The target is a peroxiredoxin. Its site combines helices, strands and loops into a largely hydrophobic surface with several charged and polar residues. The binder is a helical minibinder of 72 residues that meets this surface with its second and third helices.

Target sequence: MHKVTNVLILLKSMIYESTGPLETLRFAKHYSEQGLNVNIVLFGPMGVMLAKKDKAGALEYDKKVDECMNLGVNFMCCKLGSSLVGLKYEEMIPGIEMVEPEAIADTILEFSQKQQLIITL

Starting binder: SIKEEYVEQIEEWIEILEEILEEEPDEDAEEVLEFAKYFKEKIENTDNPKVQEYIFDLISELANFLLEKLSQ

In silico complex, binder last:
Amino acid sequence: MHKVTNVLILLKSMIYESTGPLETLRFAKHYSEQGLNVNIVLFGPMGVMLAKKDKAGALEYDKKVDECMNLGVNFMCCKLGSSLVGLKYEEMIPGIEMVEPEAIADTILEFSQKQQLIITL
Amino acid sequence: SIKEEYVEQIEEWIEILEEILEEEPDEDAEEVLEFAKYFKEKIENTDNPKVQEYIFDLISELANFLLEKLSQ
Repeated sequence: MHKVTNVLILLKSMIYESTGPLETLRFAKHYSEQGLNVNIVLFGPMGVMLAKKDKAGALEYDKKVDECMNLGVNFMCCKLGSSLVGLKYEEMIPGIEMVEPEAIADTILEFSQKQQLIITL
Repeated sequence: SIKEEYVEQIEEWIEILEEILEEEPDEDAEEVLEFAKYFKEKIENTDNPKVQEYIFDLISELANFLLEKLSQ
């Protein structure tokens, strides 16, 4: 019997322009509270914008990211995606791991082979 | 097949990027080209349609953004 213990959320959608980033954070919190290991990959040039620190606005993205991190959610940011938009590491929320695109592809293969949950938003 | 369509699109991006790089060096274009070749190989070597789709989506986001950026 295969038990889902890990979740991979692939976020490509842009903050403020899509509900995807808010849905990602809501699902990540819920799955983490259910005892699952949650991994969020910020990829594509638009998905990496969730990583930017000091975001303003009523949606309170930074608070929600901090809440997920405090629950043990792992945030990974595509290194090439961030380079393409000019988002530097010092401009990101502390604690986000920078990963190469090939590592993202290999993680997708691993999660699929182990029958873990993969969600794209 | 969908797999063949993904591979053909990536090959088109590779050709475009190689032509761009012949005219002017660009570090981002070199990296996207390198990853396009890597991802094409991964798609060619998997039979799982969902894995093909996830990997294609990754390179598609990178390639389309880069090409739009360079056209400005």

All structures and binding outcomes here are computed predictions, not measurements. Each round makes one or more mutations in the template, the best binder so far. Mutated positions always belong to the binder.

## Round 1: positions 28 and 31

Q: Suppose only variants that improve binding are worth keeping. Does Asp28→Pro/Glu31→Val qualify?

A: It doesn't; predicted binding falls sharply. In the template's second helix, Asp28 hydrogen-bonds to target Ser83 and touches target Leu84, while Glu31 rests on target Leu80. The variant cannot be placed reliably on the target. Proline may disturb the helix, but the two mutations are not tested separately.

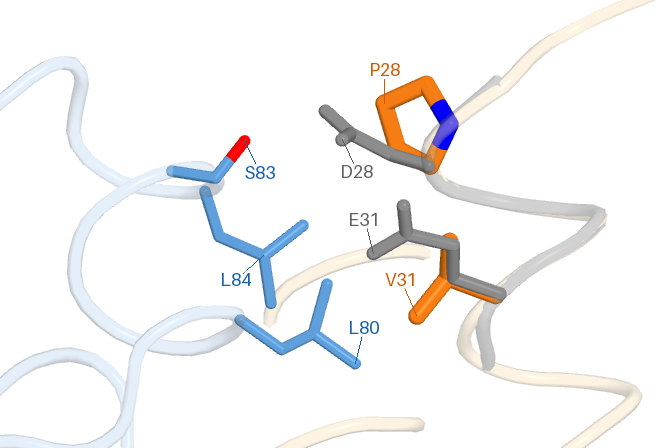
Asp28→Pro/Glu31→Val laid onto the template's pose near target Leu80, Ser83 and Leu84, with old side chains gray, new ones orange and target residues blue. These views use one predicted model apiece and draw its polar contacts as dashes; a bond that most other predictions lack is treated as absent in the text.

## Round 2: position 58

Q: Does Leu58→Val do anything to binding at all?

A: Yes, it is predicted to strengthen it, and the variant becomes the template. Leu58, in the third helix, lies against target Phe43 and Ile104; valine here keeps only Phe43. Binder Asn48 loses its hydrogen bond to target Ser112, but binder Ile55 now reaches target Ile108 and Leu109, and binder Lys42 also meets Leu109. The shorter side chain may let the helices settle differently.

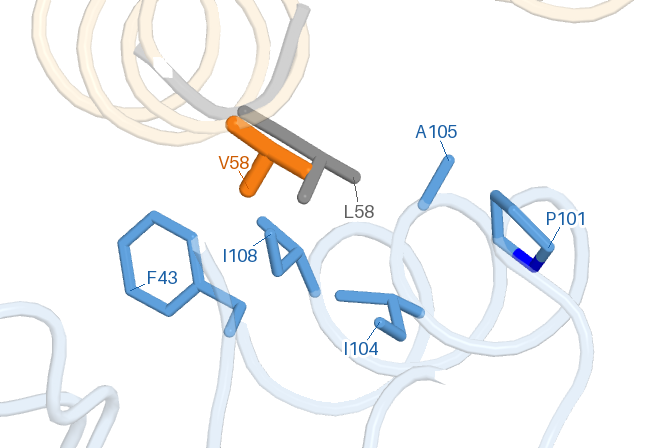
Leu58→Val with target Phe43, Ile104 and Ile108.

## Round 3: position 54

Q: What would you expect Tyr54→Arg to do to binding strength?

A: Probably weaken it greatly, according to the prediction. Tyr54, in the third helix, covers a hydrophobic patch of target Leu10, Ile108, Ile118 and Thr120. With arginine, no dependable binding arrangement emerges, plausibly because a charge is costly to bury there.

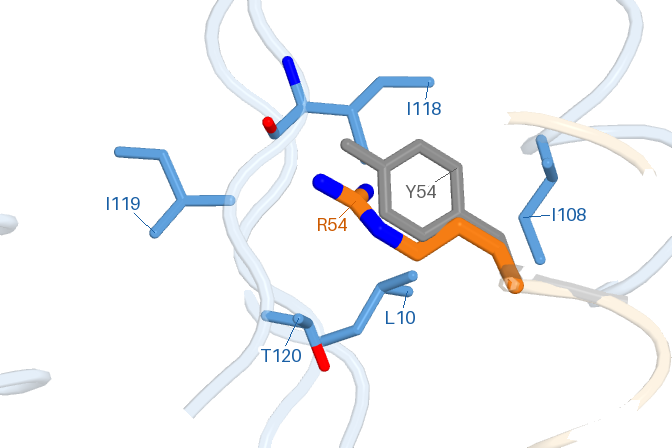
Tyr54→Arg laid onto the template's pose near target Leu10, Ile108, Ile118 and Thr120.

## Round 4: position 28

Q: Could Asp28→Met boost affinity for the target?

A: No, it is expected to reduce it. Methionine touches target Ser83 and Leu84, and binder Leu62 also gains contact with Leu84, but the hydrogen bond to Ser83 disappears. The added packing brings no benefit, perhaps because a long, flexible side chain suits this spot poorly.

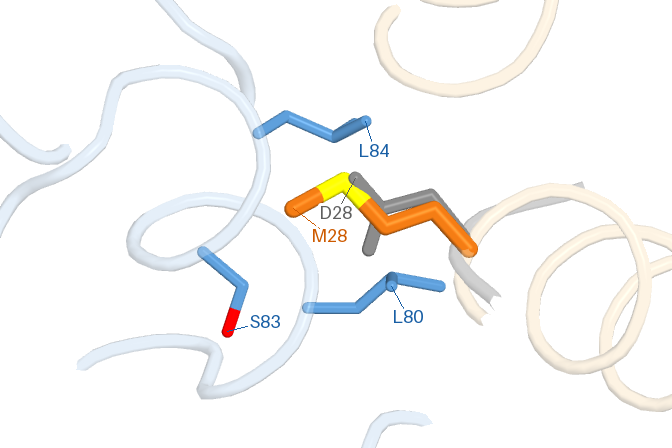
Asp28→Met beside target Leu80, Ser83 and Leu84.

## Round 5: position 54

Q: If only improvements earn a place, does Tyr54→Trp earn one?

A: It doesn't; computed binding goes down. Tryptophan meets target Leu10, Ile108, Ile118 and Thr120 just as tyrosine does, so the contacts don't explain the loss. The larger ring may simply fit less comfortably.

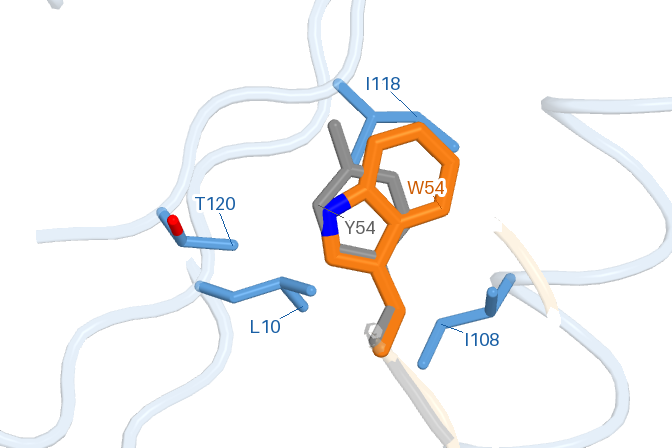
Tyr54→Trp among target Leu10, Ile108, Ile118 and Thr120.

## Round 6: position 61

Q: Does Glu61→His affect binding at all?

A: Yes, it severely weakens predicted binding. From the third helix, Glu61 forms a salt bridge with target Lys12 and lies along target Phe43 and Gly44. The histidine variant sits differently on the target, with His61 hydrogen-bonding to target Glu17 and touching target Met46. A bulky ring may be hard to accommodate in the original arrangement.

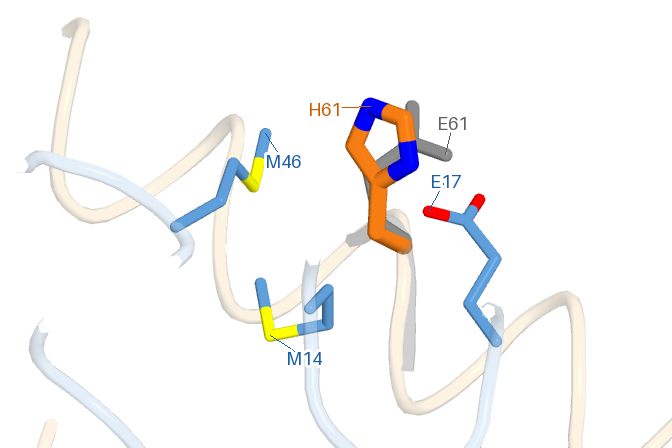
Glu61→His, with the old binder laid onto the new pose, near target Met14, Glu17 and Met46.

## Round 7: positions 28 and 65

Q: What should Asp28→Leu/Phe65→Thr do to binding, if anything?

A: The prediction is stronger binding, and both mutations join the template. Leu28 keeps contact with target Leu84 but gives up the hydrogen bond to target Ser83. In the third helix, Phe65 spans target Pro45, Met46, Leu84 and Val85, whereas threonine touches only Leu84. Binder Glu61 gains target Pro45, and binder Lys69 loses its hydrogen bond to the Leu84 backbone. Removing the ring may ease crowding, though neither mutation can take the credit alone.

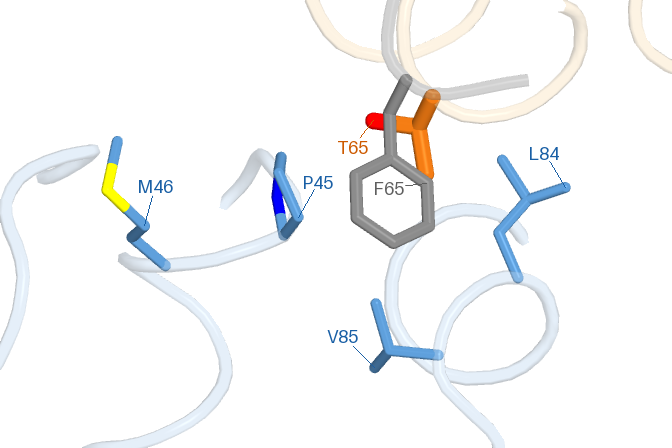
Phe65→Thr with target Pro45, Met46, Leu84 and Val85.

## Round 8: positions 32 and 35

Q: Could Val32→Phe/Phe35→Arg tighten the binder's hold?

A: No, modelled binding is far weaker. Val32 and Phe35, both in the second helix, press on target Leu80. Phe32 hardly reaches it, and Arg35 leaves it while forming salt bridges with target Glu100 and Glu102. Binder Glu31 also loses Leu80, binder Tyr54 loses target Thr120, and the salt bridge from binder Glu61 to target Lys12 breaks. The new charge pairs apparently cannot offset this wider disruption.

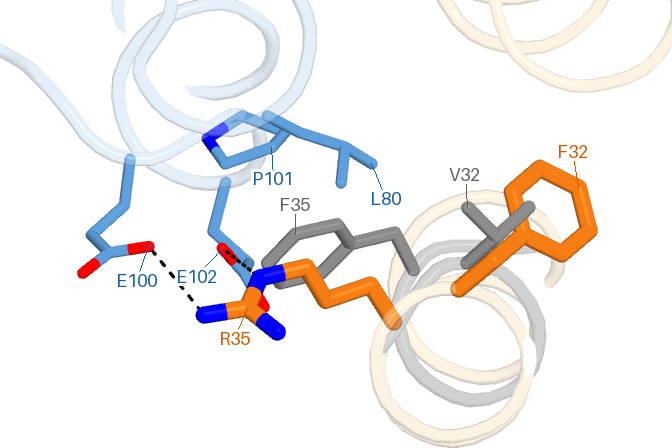
Val32→Phe/Phe35→Arg near target Leu80, Glu100, Pro101 and Glu102.

## Round 9: position 55

Q: With a budget for better binders only, does Ile55→Leu qualify?

A: It qualifies; predicted binding goes up, and Leu55 enters the template. This third-helix side chain keeps target Ile108 and trades target Leu109 for Ala105, which binder Tyr38 now touches too. Moving the side chain's branch point probably improves the fit against this target helix.

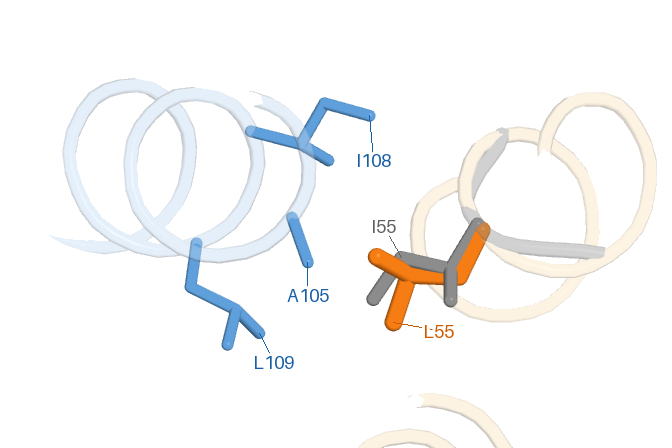
Ile55→Leu beside target Ala105, Ile108 and Leu109.

## Round 10: positions 32 and 54

Q: Does Val32→Ala/Tyr54→Ile make any difference to binding?

A: Yes, it is computed to weaken it. Ala32 only grazes target Leu80, which binder Glu31 also loses. Ile54 retains target Ile108 and Thr120 but not Leu10 or Ile118, and contacts shuffle around target Lys12, Phe43 and Pro45. Thinner packing may contribute, but the blame cannot be divided between the mutations.

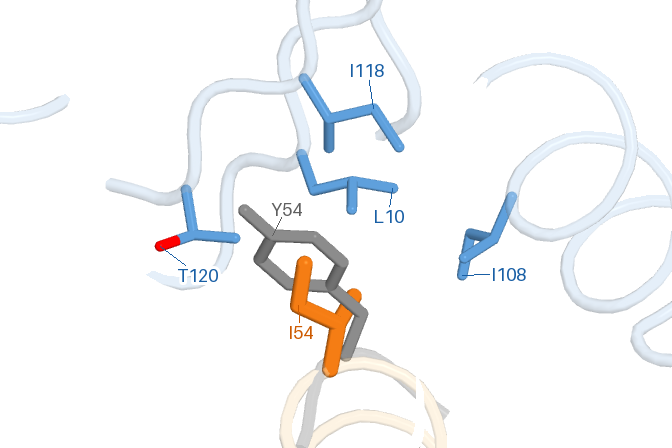
Tyr54→Ile with target Leu10, Ile108, Ile118 and Thr120.

## Round 11: positions 35 and 61

Q: How would you expect Phe35→Ser/Glu61→Ser to change binding strength?

A: It is predicted to raise it, and this pair is carried forward. Ser35 replaces the ring's packing against target Leu80, Pro101 and Glu102 with a hydrogen bond to Glu102. Ser61 gives up the salt bridge to target Lys12 and touches only target Phe43, while binder Leu62 gains target Leu84. Together, the small side chains may let both helices seat more snugly.

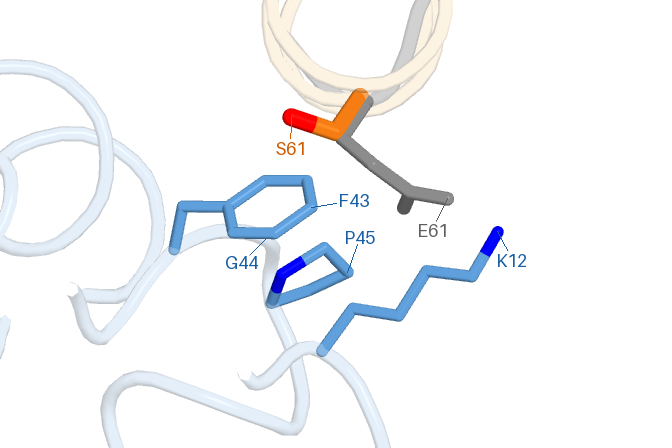
Glu61→Ser near target Lys12, Phe43, Gly44 and Pro45.

## Round 12: positions 32 and 51

Q: Could Val32→Ala/Val51→Thr boost affinity?

A: No, predicted binding stays level, so the template stands. Ala32 nearly loses target Leu80. In the third helix, Val51 only brushes the target, whereas Thr51 hydrogen-bonds to target Ser112. Binder Tyr54 trades target Thr120 for a hydrogen bond to the target Ile118 backbone, and binder Leu62 trades target Leu84 for Cys78. Gains and losses may cancel.

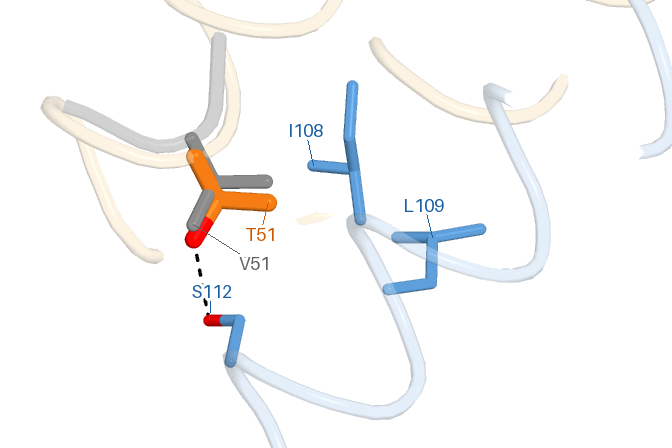
Val51→Thr beside target Ile108, Leu109 and Ser112.

## Round 13: position 46

Q: If a mutation must improve binding to stay, does Thr46→Glu stay?

A: It doesn't; computed binding is flat. Thr46 sits in a loop without lasting target contact, and glutamate merely skims target Leu109. Binder Val51 gains contact with target Ser112, to no evident advantage.

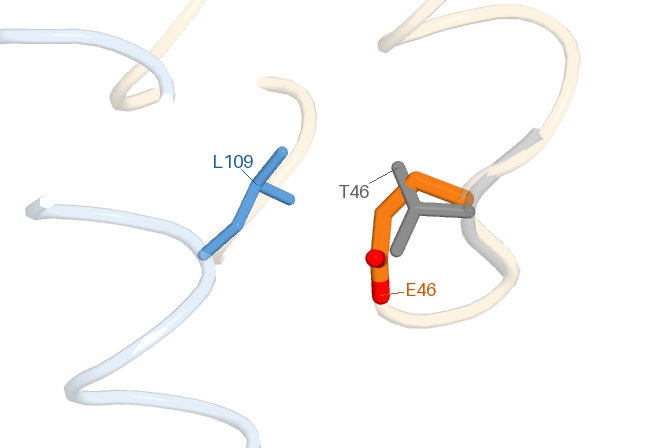
Thr46→Glu near target Leu109.

## Round 14: position 39

Q: Does Phe39→Tyr do anything to binding?

A: Not really; it is predicted to be neutral, and Phe39 stays. Either ring extends from the second helix onto target Pro101 and Ala105, and tyrosine adds hydrogen bonds to their backbone. Those bonds may only repay the cost of taking the hydroxyl out of water.

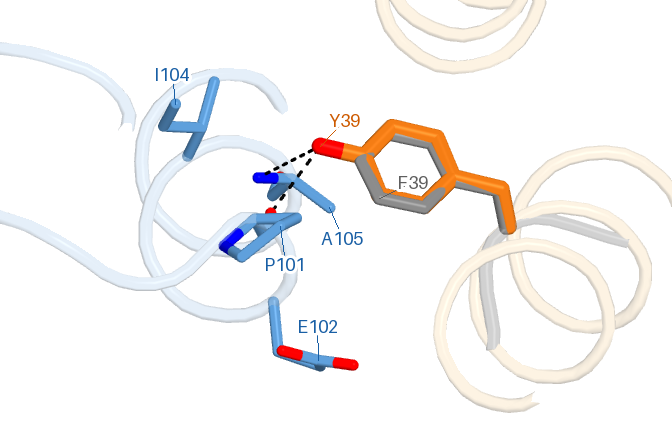
Phe39→Tyr with target Pro101, Glu102, Ile104 and Ala105.

## Round 15: position 53

Q: What effect on binding would you expect from Glu53→Lys?

A: Probably none; modelled binding is about the same, and the template is unchanged. Although position 53 lies in the third helix, neither side chain keeps contact with the target, which likely explains why reversing the charge matters so little.

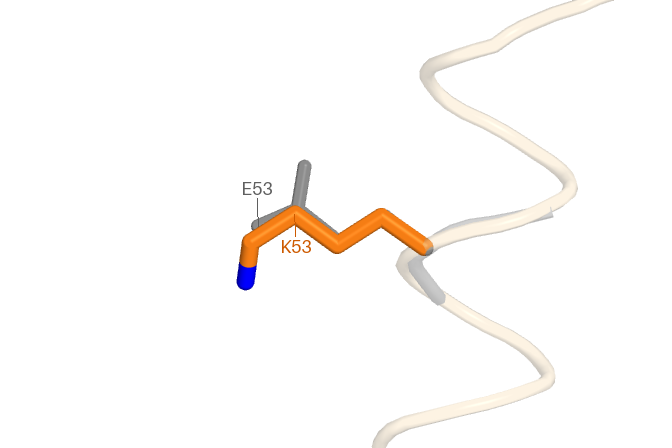
Glu53→Lys, with no target residue close enough to draw.

## Round 16: position 38

Q: Could Tyr38→Leu increase affinity?

A: No, it is expected to stay level, and Tyr38 remains. This second-helix tyrosine lies across target Glu102, Ala105 and Asp106, hydrogen-bonding to the last. Leucine keeps only Glu102, and binder Ser35 loses its hydrogen bond. Binder Lys42 may compensate by reaching target Ala105 and forming a salt bridge with Asp106.

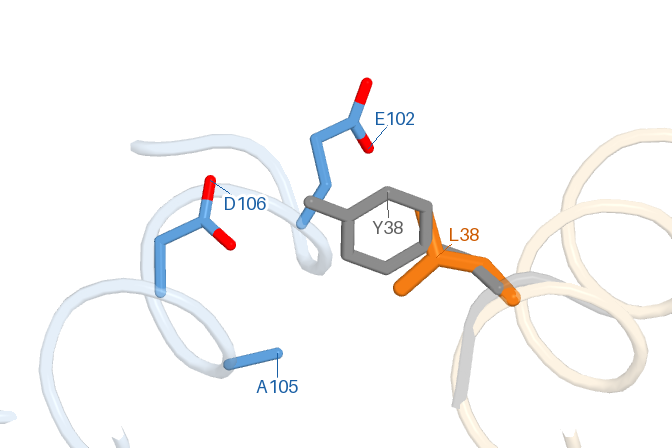
Tyr38→Leu beside target Glu102, Ala105 and Asp106.

## Round 17: positions 28 and 46

Q: Does Leu28→Asp/Thr46→Glu make the cut as a better binder?

A: It doesn't; predicted binding holds steady. Aspartate touches target Leu84 as leucine does, without recovering its earlier hydrogen bond to target Ser83. Glu46 scarcely meets target Leu109, and binder Leu62 loses target Leu84. Leucine at 28 therefore seems dispensable in this template.

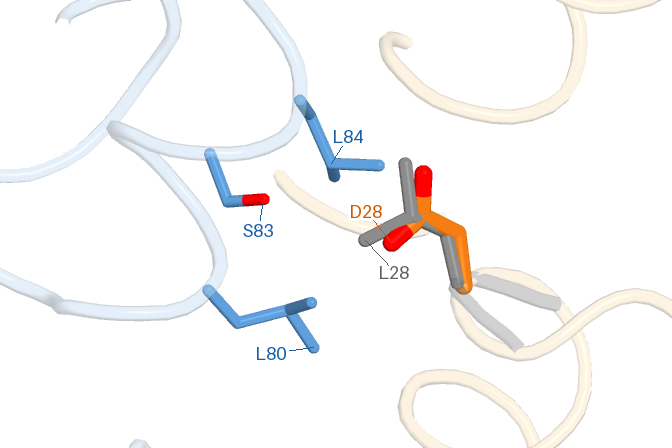
Leu28→Asp near target Leu80, Ser83 and Leu84.

## Round 18: positions 39 and 54

Q: Does Phe39→Tyr/Tyr54→Ala change binding at all?

A: Not really; the pair is computed to be neutral and is not kept. Ala54 retains only target Ile108 from tyrosine's patch, while Tyr39 again hydrogen-bonds to the backbone of target Pro101 and Ala105. Since Tyr39 alone is neutral, the contacts don't explain why losing so much packing costs so little.

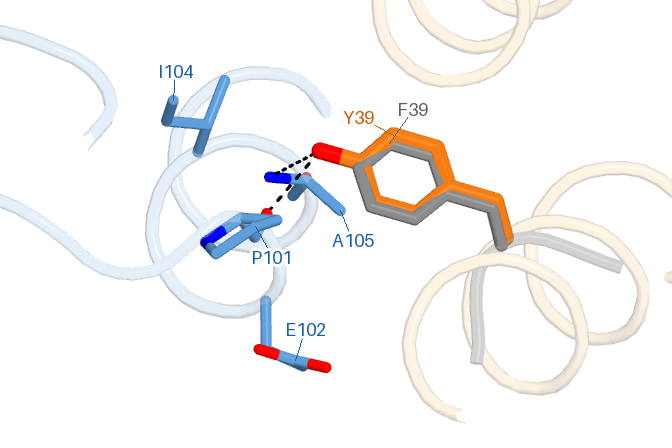
Phe39→Tyr beside target Pro101 and Ala105.

## Round 19: positions 6 and 31

Q: What would you expect Tyr6→Phe/Glu31→Thr to do to binding strength?

A: Probably nothing, by the prediction, so the template stands. Position 6, in the first helix, has no lasting target contact either way. Thr31 keeps target Leu80 and removes a negative charge near target Glu100, while binder Tyr54 loses target Thr120. Any relief of repulsion appears small or offset.

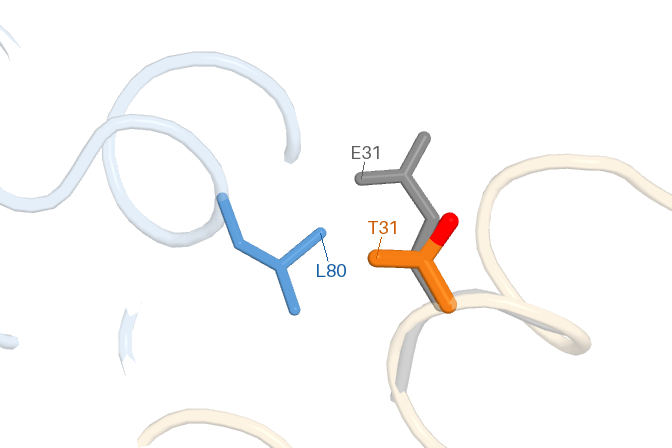
Glu31→Thr beside target Leu80.

## The resulting binder

The best design is the template from round 11, carrying Asp28→Leu/Phe35→Ser/Ile55→Leu/Leu58→Val/Glu61→Ser/Phe65→Thr. It is predicted to bind far better than the start, and its interface is modelled with confidence.

Final binder: SIKEEYVEQIEEWIEILEEILEEEPDELAEEVLESAKYFKEKIENTDNPKVQEYLFDVISSLANTLLEKLSQ

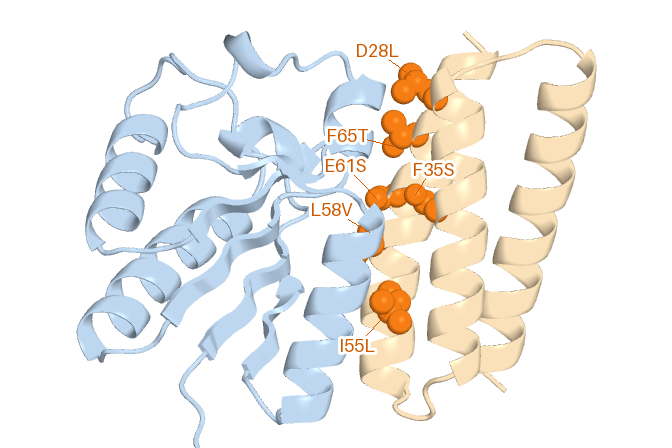
The final complex, with the target pale blue, the binder pale orange and side chains that differ from the start as orange spheres.

The predictions favor a core of moderately sized aliphatic side chains. Binder Leu55 meets target Ala105 and Ile108, and binder Val58 meets target Phe43 and Ile104; each improves predicted binding as a single mutation. Binder Leu28, Val32, Leu62 and Leu66 cover the patch formed by target Leu80 and Leu84. Nearby, small polar residues are favored at binder positions 35, 61 and 65, although each arrives with a partner mutation.

Aromatic rings complete the surface. Binder position 39 accepts phenylalanine or tyrosine against target Pro101 and Ala105, and position 38 tolerates leucine in place of tyrosine. Nothing tried beats binder Tyr54 on the patch around target Ile108, though alanine is tolerated alongside Tyr39. Binder Asp57 supplies the salt bridge to target Lys12.

The predictions argue against arginine or tryptophan at binder position 54, histidine at 61 and methionine at 28, as well as the pairs Pro28/Val31, Phe32/Arg35 and Ala32/Ile54. Extra hydrogen bonds and salt bridges bring no dependable gain. Overall, they favor side chains sized to fit this hydrophobic surface over added bulk or charge.